Interviewer: A tryptophan on a target loop meets both a leucine and a phenylalanine of our 64-residue minibinder. The target is a DUF1801 domain-containing protein from Planctomycetota.

Target sequence: MKKTAKPKPAARPRAGADPIAAYARSQPPPLRAICERLRALIDTALPKAASKVWHGSPVWFLDDNPVAGYAAKAGKIQLLFWNGQAFDEPGLQPVGKHRAAEALFTDAADIDPAAVRRWLKKAGTEVLDSRAYFKKLRARKG

Starting binder: MSEDEIFSIAASWLLTTYGFGLDDEDLTEEERIERMADDAAEEYGLDEDDYDRLLDLLREFFNQ

Predicted starting complex, target first:
């Protein structure tokens, strides 16, 4: 069900759409279960992180830097950590052009919660400062 | 918007270059850069001058 952007017809509706929950509901049931499980793990591990749908998928931020997120990718759910290559974790594989690493899940039973909690702890303690990263990159080239 | 603020926006979007979610391999690098700039401009309400500055930064780092 798509919400319209109509002017406020009522003074205090029930809390508005939760875009992260809406993302999970848009997924087929096996992927939806993965999304719901990952959200619970991330919210518990990173309670101070701000979250939103970003690049079309749920992402968590610390100090305005993306740290963890998940997205549908090729019939699976991708869990991505923006600094994941620094974690030295065998369950995470490099992805993208910079420092990110991913794990891919086909079923919620494939999620090892101890491993994901460990990854999330590292994500919360080793935040890649995007400004500092690209300032260093610019200085090397300039 | 200050140059530091524009740089911060560019940096956060650039960290996600390729590899998150749908990697639409049909897009050229230029199309990815422009989509990134358009998305950021919509999210932050950038005016034309701020958009152009963001676009320049994205091009600087995306093709390096």
């Amino acid at each position: 069900m798509k919400k319209t952007a109509k002017p406020k017809p009522a003074a205090r509706p029930r809390a508005g759409a939760d875009p992260i929950a809406a993302y999970a509901r848009s997924q087929p049931p096996p992927l939806r279960a993965i999304c719901e499980r990952l959200r619970a793990l991330i919210d518990t591990a990173l309670p101070k992180a701000a979250s939103k749908v970003w690049h079309g998928s749920p992402v968590w931020f610390l100090d305005d830097n993306p740290v963890a997120g998940y997205a549908a990718k090729a019939g699976k759910i991708q869990l991505l950590f923006w600094n994941g290559q620094a974690f030295d974790e065998p369950g995470l594989q490099p992805v993208g052009k910079h420092r990110a690493a991913e794990a891919l899940f086909t079923d919620a039973a494939d999620i090892d919660p101890a491993a994901v909690r460990r990854w999330l702890k590292k994500a919360g303690t080793e935040v890649l400062d995007s400004r500092a990263y690209f300032k260093k990159l610019r200085a090397r080239k300039g | 918007m200050s140059e530091d603020e524009i740089f911060s926006i560019a940096a956060s979007w650039l960290l996600t270059t390729y590899g998150f979610g749908l990697d639409d391999e049909d897009l050229t690098e230029e199309e990815r850069i422009e989509r990134m700039a358009d998305d950021a401009a919509e999210e932050y309400g950038l005016d034309e001058d701020d958009y152009d500055r963001l676009l320049d930064l994205l091009r600087e780092f995306f093709n390096q």

How do they fit together?

Designer: That tryptophan is Trp82. The binder's first helix lies against it and against target Trp54, His55 and Phe134. The following loop sets Phe20 on the target's strands, while the third helix approaches target Arg138. Every structure and outcome here is computed, and none comes from a binding measurement.

Interviewer: What do Ala11Arg and Leu22Ala do?

Designer: Predicted affinity increases, so this variant becomes the parent sequence, the base for further changes. Arg11, in the first helix, keeps alanine's contacts with target Ser130 and Phe134, adds a hydrogen bond to Ser130 and reaches Arg131. Loop position 22 only grazes the target either way. The binder also shifts, so credit is hard to assign.

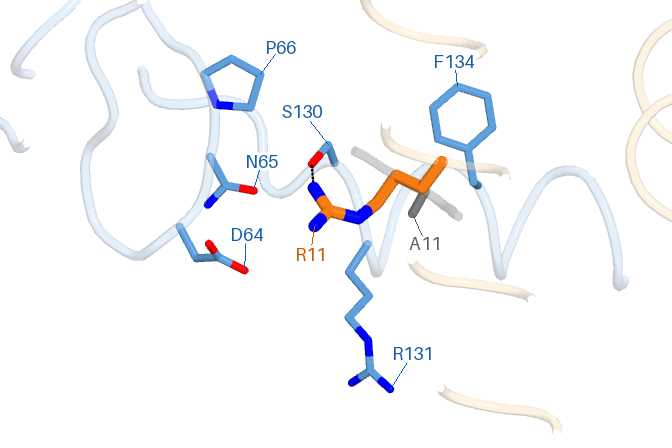
Ala11Arg, with the old side chain gray, the new one orange, and target residues including Ser130, Arg131 and Phe134 blue. Throughout, dashed lines are the polar contacts of just the one model drawn; the text follows the consensus of the predictions, so the two can differ.

Interviewer: And Ser12Thr with Asp39Ala?

Designer: Predicted affinity falls. Thr12 adds target His55 to serine's contact with Trp54, and position 39, in the second helix, has no lasting contact. The contacts don't explain the decline.

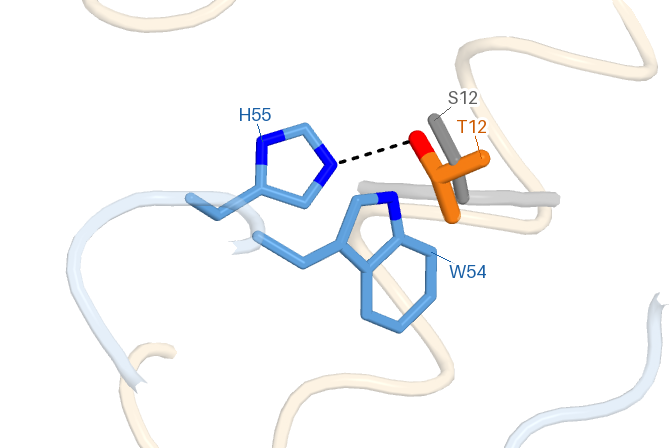
Ser12Thr beside target Trp54 and His55.

Interviewer: What about Leu15Phe and Leu57Phe?

Designer: They are predicted to weaken binding greatly, and no reliable complex emerges. Leu15 sits among target Trp54, Pro66, Trp82, Ser130 and Phe134, where a ring may not fit. Leu57, against target Arg138, could also be responsible.

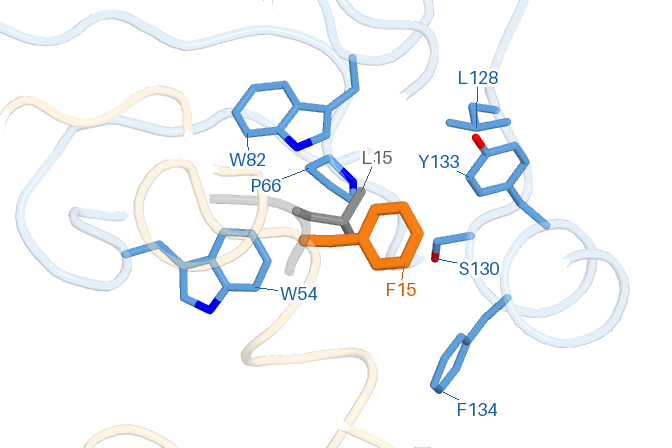
Leu15Phe among target Trp54, Pro66, Trp82 and Phe134.

Interviewer: Phe7Asp with Gly21Ser?

Designer: That variant is inferior by the score. Position 7 trades packing against target Phe134 and Lys135 for a salt bridge to Arg138, and binder Arg11 loses its hydrogen bond. Ser21 merely brushes target Lys73. A charge pair seems a poor substitute for the ring.

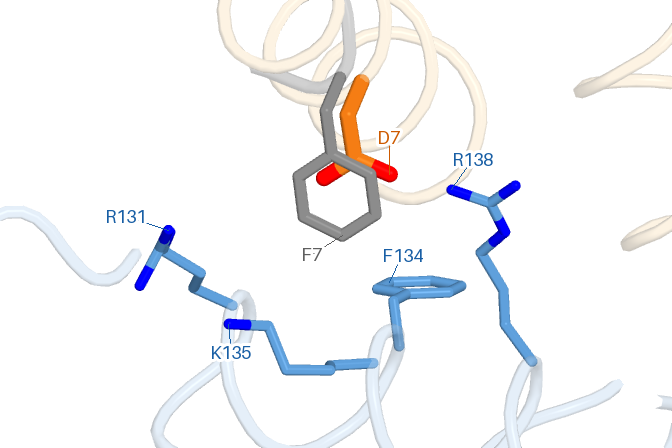
Phe7Asp with target Phe134, Lys135 and Arg138.

Interviewer: How do Ala41Tyr and Glu60Thr fare?

Designer: Predicted affinity decreases. Position 41 stays off the interface, while threonine gives up Glu60's salt bridge to target Arg138, the likelier cost.

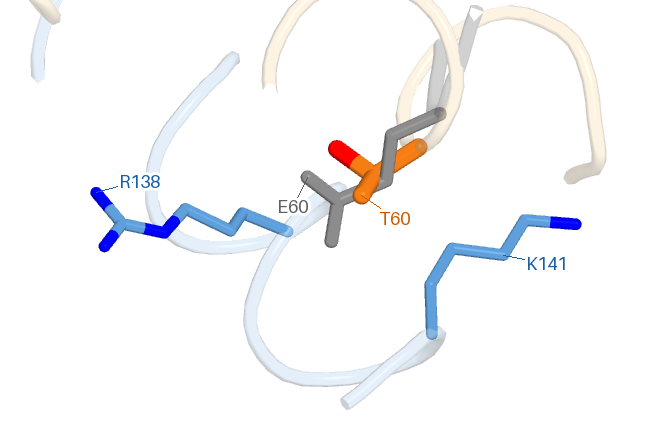
Glu60Thr near target Arg138 and Lys141.

Interviewer: Asp24Tyr and Phe61His?

Designer: The pair is predicted to be deleterious. Loop residue 24 loses its salt bridge to target Lys73. The more polar His61 keeps target Phe134 and Arg138 but loses Leu137. Either loss could matter.

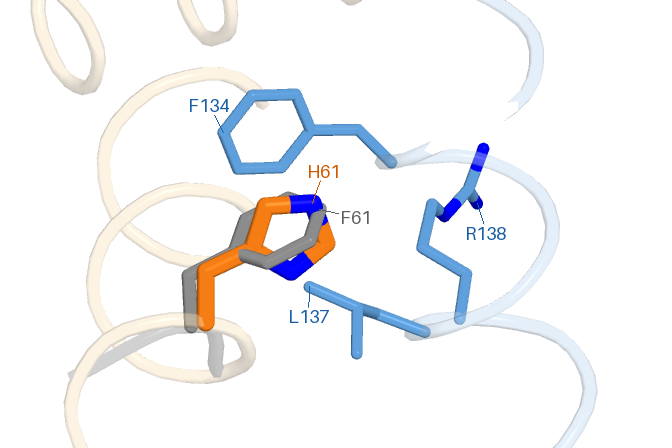
Phe61His with target Phe134, Leu137 and Arg138.

Interviewer: What of Gly19Ser, Ala22Gly and Glu60Lys?

Designer: Predicted affinity falls. Ser19 keeps the backbone hydrogen bond to target Gln78 and adds contact with Leu80, while position 22 remains marginal. Lys60 forfeits the salt bridge and puts a positive charge near target Arg138, which probably hurts.

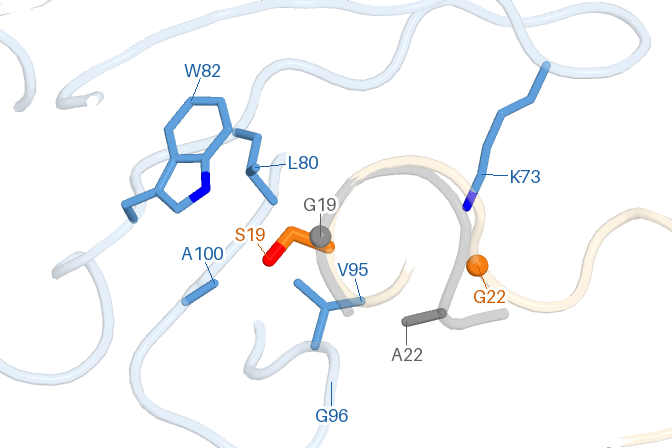
Gly19Ser and Ala22Gly with target Lys73, Leu80 and Val95.

Interviewer: Phe20Leu, Ala22Tyr and Asp23Asn?

Designer: Predicted affinity decreases sharply, leaving the binder without a dependable placement. In the parent sequence, positions 22 and 23 hardly engage, whereas Phe20 nestles against target Val59, Tyr70, Leu80 and Trp82. Leucine may underfill that surface, though a bulky Tyr22 could also interfere.

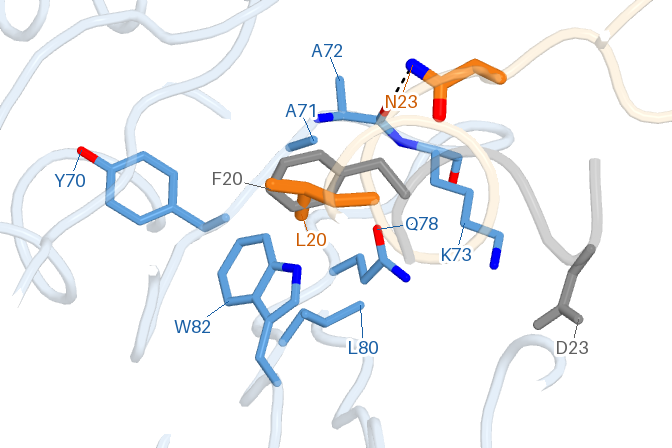
Phe20Leu and Asp23Asn with target Tyr70, Leu80 and Trp82.

Interviewer: What happens with Ser8Glu, Trp13Tyr and Glu42Ile?

Designer: Predicted affinity rises, and all three are carried forward. Glu8 forms a salt bridge to target Arg131 where serine had no stable partner, a plausible source of the gain. Tyr13 rests on target His55 as tryptophan did, and position 42 stays clear of the target.

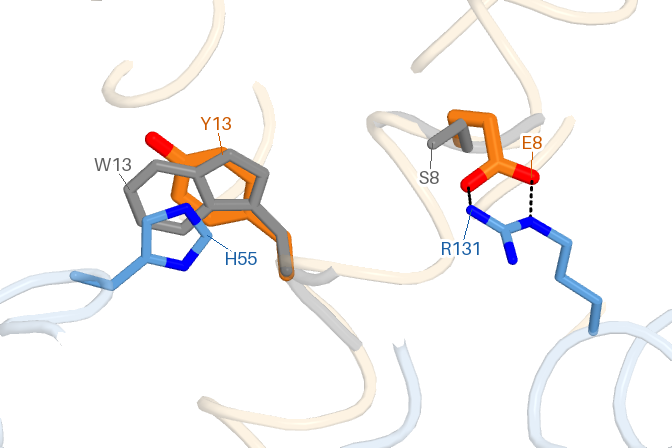
Trp13Tyr and Ser8Glu with target His55 and Arg131.

Interviewer: Thr16Ile with Leu57Phe?

Designer: This is predicted to be neutral, so the parent sequence stays. Ile16 still lies against target Trp54 and His55, without threonine's hydrogen bond, and Phe57 keeps the contact with target Arg138. That tolerance suggests Leu15Phe was the trouble in the earlier pairing.

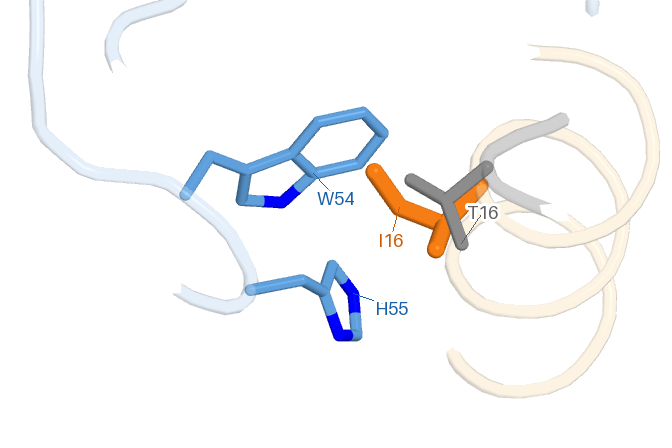
Thr16Ile beside target Trp54 and His55.

Interviewer: And Ser12Glu, Tyr18Phe and Gly21Asn?

Designer: The variant is superior by the score and becomes the parent sequence. Glu12 keeps target Trp54 and reaches far enough to hydrogen-bond with His55. Phe18, lacking the hydroxyl, retains target His98 and exchanges Lys97 for the nonpolar Phe134. Asn21 only skims target Lys73. No single change can claim the gain.

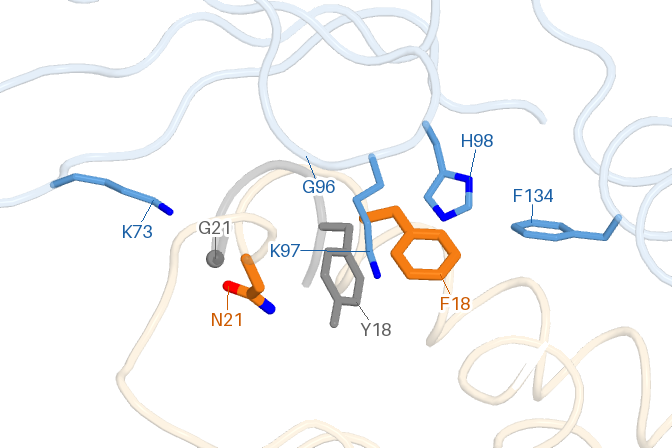
Tyr18Phe and Gly21Asn with target Lys73, Lys97, His98 and Phe134.

Interviewer: Phe7Asp, Glu8Lys and Tyr13Phe?

Designer: Together they are predicted to weaken binding. Asp7 loses the ring's packing against target Arg131, Phe134 and Lys135, and the charge reversal at position 8 removes the salt bridge to Arg131. Phe13 still meets target His55, making it a less likely cause.

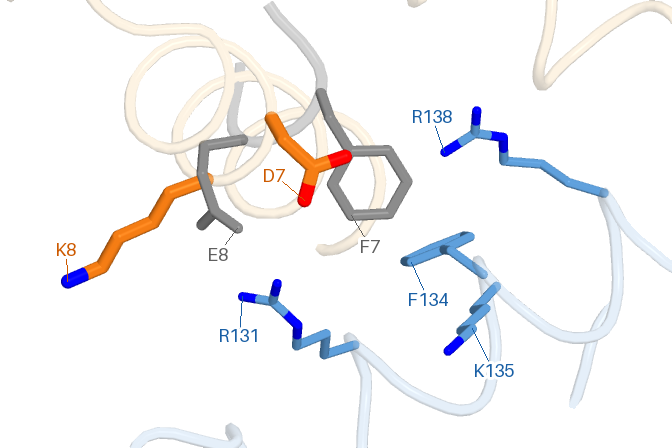
Phe7Asp and Glu8Lys with target Arg131, Phe134 and Lys135.

Interviewer: How about Arg11Leu, Leu15Ile and Glu29Leu?

Designer: Predicted affinity falls steeply. Leu11 still touches target Phe134 but cannot make arginine's hydrogen bonds to Ser130 and the Asp64 backbone. Leu29, in the second helix, loses a salt bridge to target Lys97. Ile15 keeps leucine's contacts, so the polar losses look more suspect, although its different branching may count.

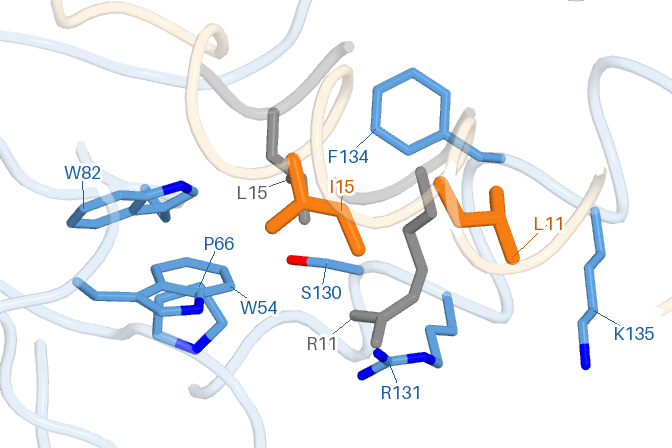
Leu15Ile and Arg11Leu with target Trp82, Ser130 and Phe134.

Interviewer: Phe18Gly and Phe61Tyr?

Designer: They are predicted to be deleterious. Tyr61 keeps its packing and adds a hydrogen bond to the backbone of target Phe134. Glycine, however, removes the ring lying against target His98 and Phe134 and may loosen the helix.

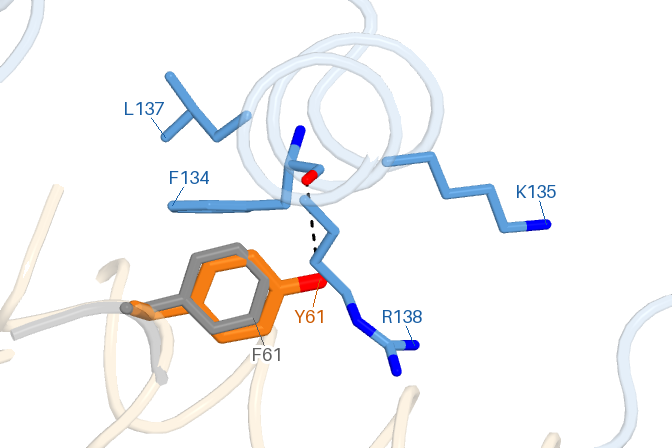
Phe61Tyr with target Phe134, Leu137 and Arg138.

Interviewer: What comes of Thr16Val and Asp23Asn?

Designer: Predicted affinity increases, and both enter the parent sequence. Valine offers target Trp54 and His55 a nonpolar version of threonine's shape. Asn23 has less contact with target Val95 but removes a negative charge near Glu102. Since isoleucine at 16 brought no evident gain, relief of that repulsion may be what helps.

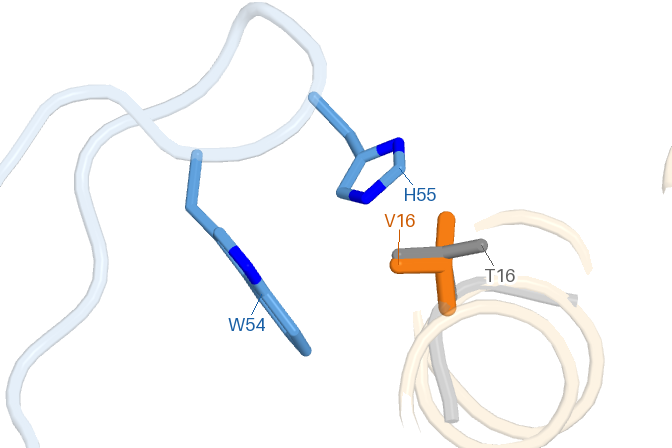
Thr16Val beside target Trp54 and His55.

Interviewer: Glu12Tyr with Asn23Tyr?

Designer: That variant is far inferior by the score. Tyr12 keeps target Trp54 but loses glutamate's hydrogen bond to His55 and salt bridge to Lys6. Position 23 drifts from the edge of target Val95 toward His55, hinting that the loop rearranges too.

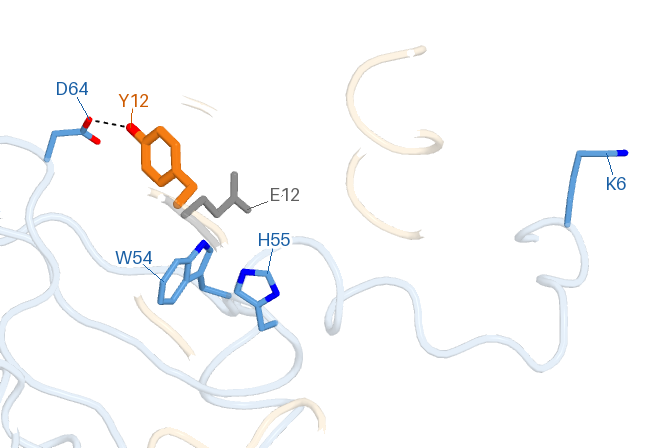
Glu12Tyr with target Lys6, Trp54 and His55.

Interviewer: Tyr13Phe and Glu43Asp?

Designer: Predicted affinity is essentially unchanged, and neither is kept. Either ring at 13 rests on target His55. The shorter Asp43, in the second helix, loses contacts with target Pro9, Ala10 and Arg12, so these seem to contribute little.

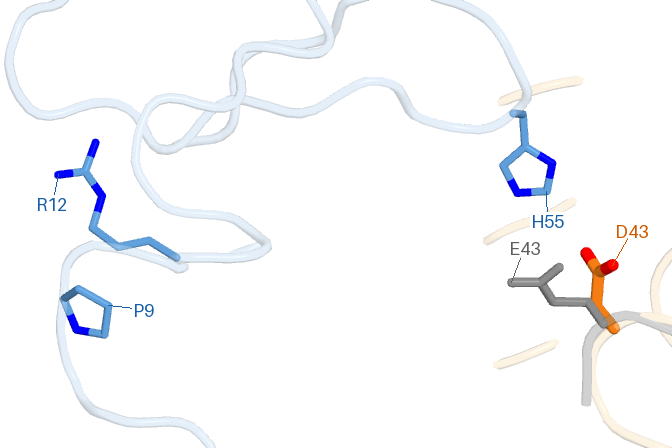
Glu43Asp with target Pro9, Arg12 and His55.

Interviewer: Glu12Lys, Leu15Tyr and Gln64Pro?

Designer: They are predicted to be strongly deleterious, with no trustworthy bound arrangement. Lysine reverses a charge paired with target Lys6, tyrosine may crowd leucine's place beside target Trp82, and proline replaces a terminal residue touching target Lys97 and Leu137. Their effects cannot be separated.

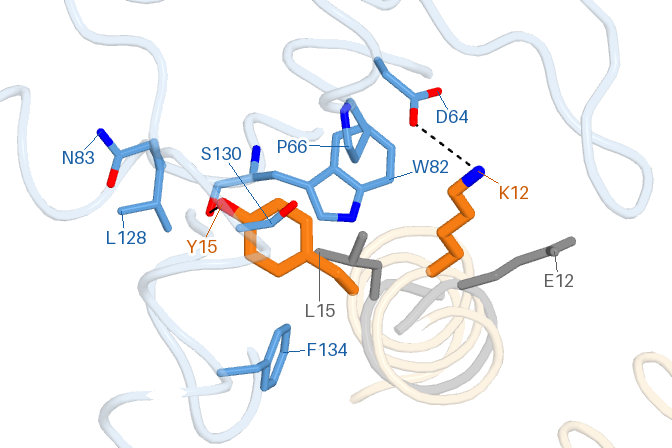
Leu15Tyr and Glu12Lys with target Asp64, Pro66, Trp82 and Phe134.

Interviewer: And Glu43Lys with Phe61Leu?

Designer: These are predicted to strengthen binding, and both are kept. Lys43 leaves target Pro9, Ala10 and Arg12 and only brushes Lys6 and His55. Leu61 retains target Arg138 but loses Phe134 and Leu137. The contacts offer no clear reason for the gain.

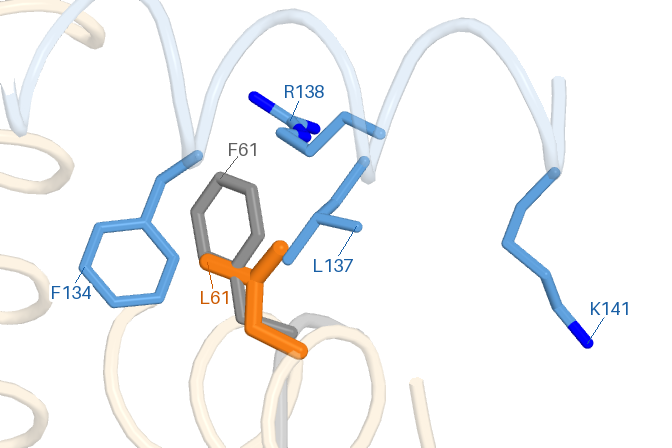
Phe61Leu with target Phe134, Leu137 and Arg138.

Interviewer: Which design is best overall?

Designer: That variant, whose predicted affinity is far above that of the starting binder and whose interface is modelled with confidence.

Final binder: MSEDEIFEIAREYLLVTFGFNANDEDLTEEERIERMADDAAIKYGLDEDDYDRLLDLLRELFNQ

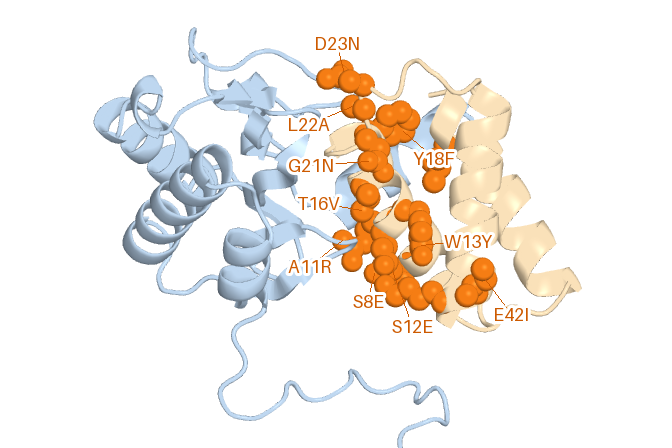
The final complex, with the target pale blue, the binder pale orange, and side chains that differ from the start as orange spheres.

Interviewer: So what does this target want from a binder?

Designer: The predictions favor a nonpolar core, with Leu15 between target Trp82 and Phe134, Phe20 on the strands, Phe7 against target Phe134, and Phe18 by target His98. Around it they favor matched polar partners: Arg11 for target Ser130 and the Asp64 backbone, Glu12 for target His55, and Glu8 and Glu60 for target Arg131 and Arg138, respectively. Valine at 16 and an uncharged asparagine at 23 suit the site together, position 13 accepts several aromatic rings, and 61 can be leucine.

They disfavor variants with aromatic rings at 15, aspartate at 7, glycine at 18, leucine at 20, or the loss of those polar partners. Because the changes come in groups, each preference is an inference.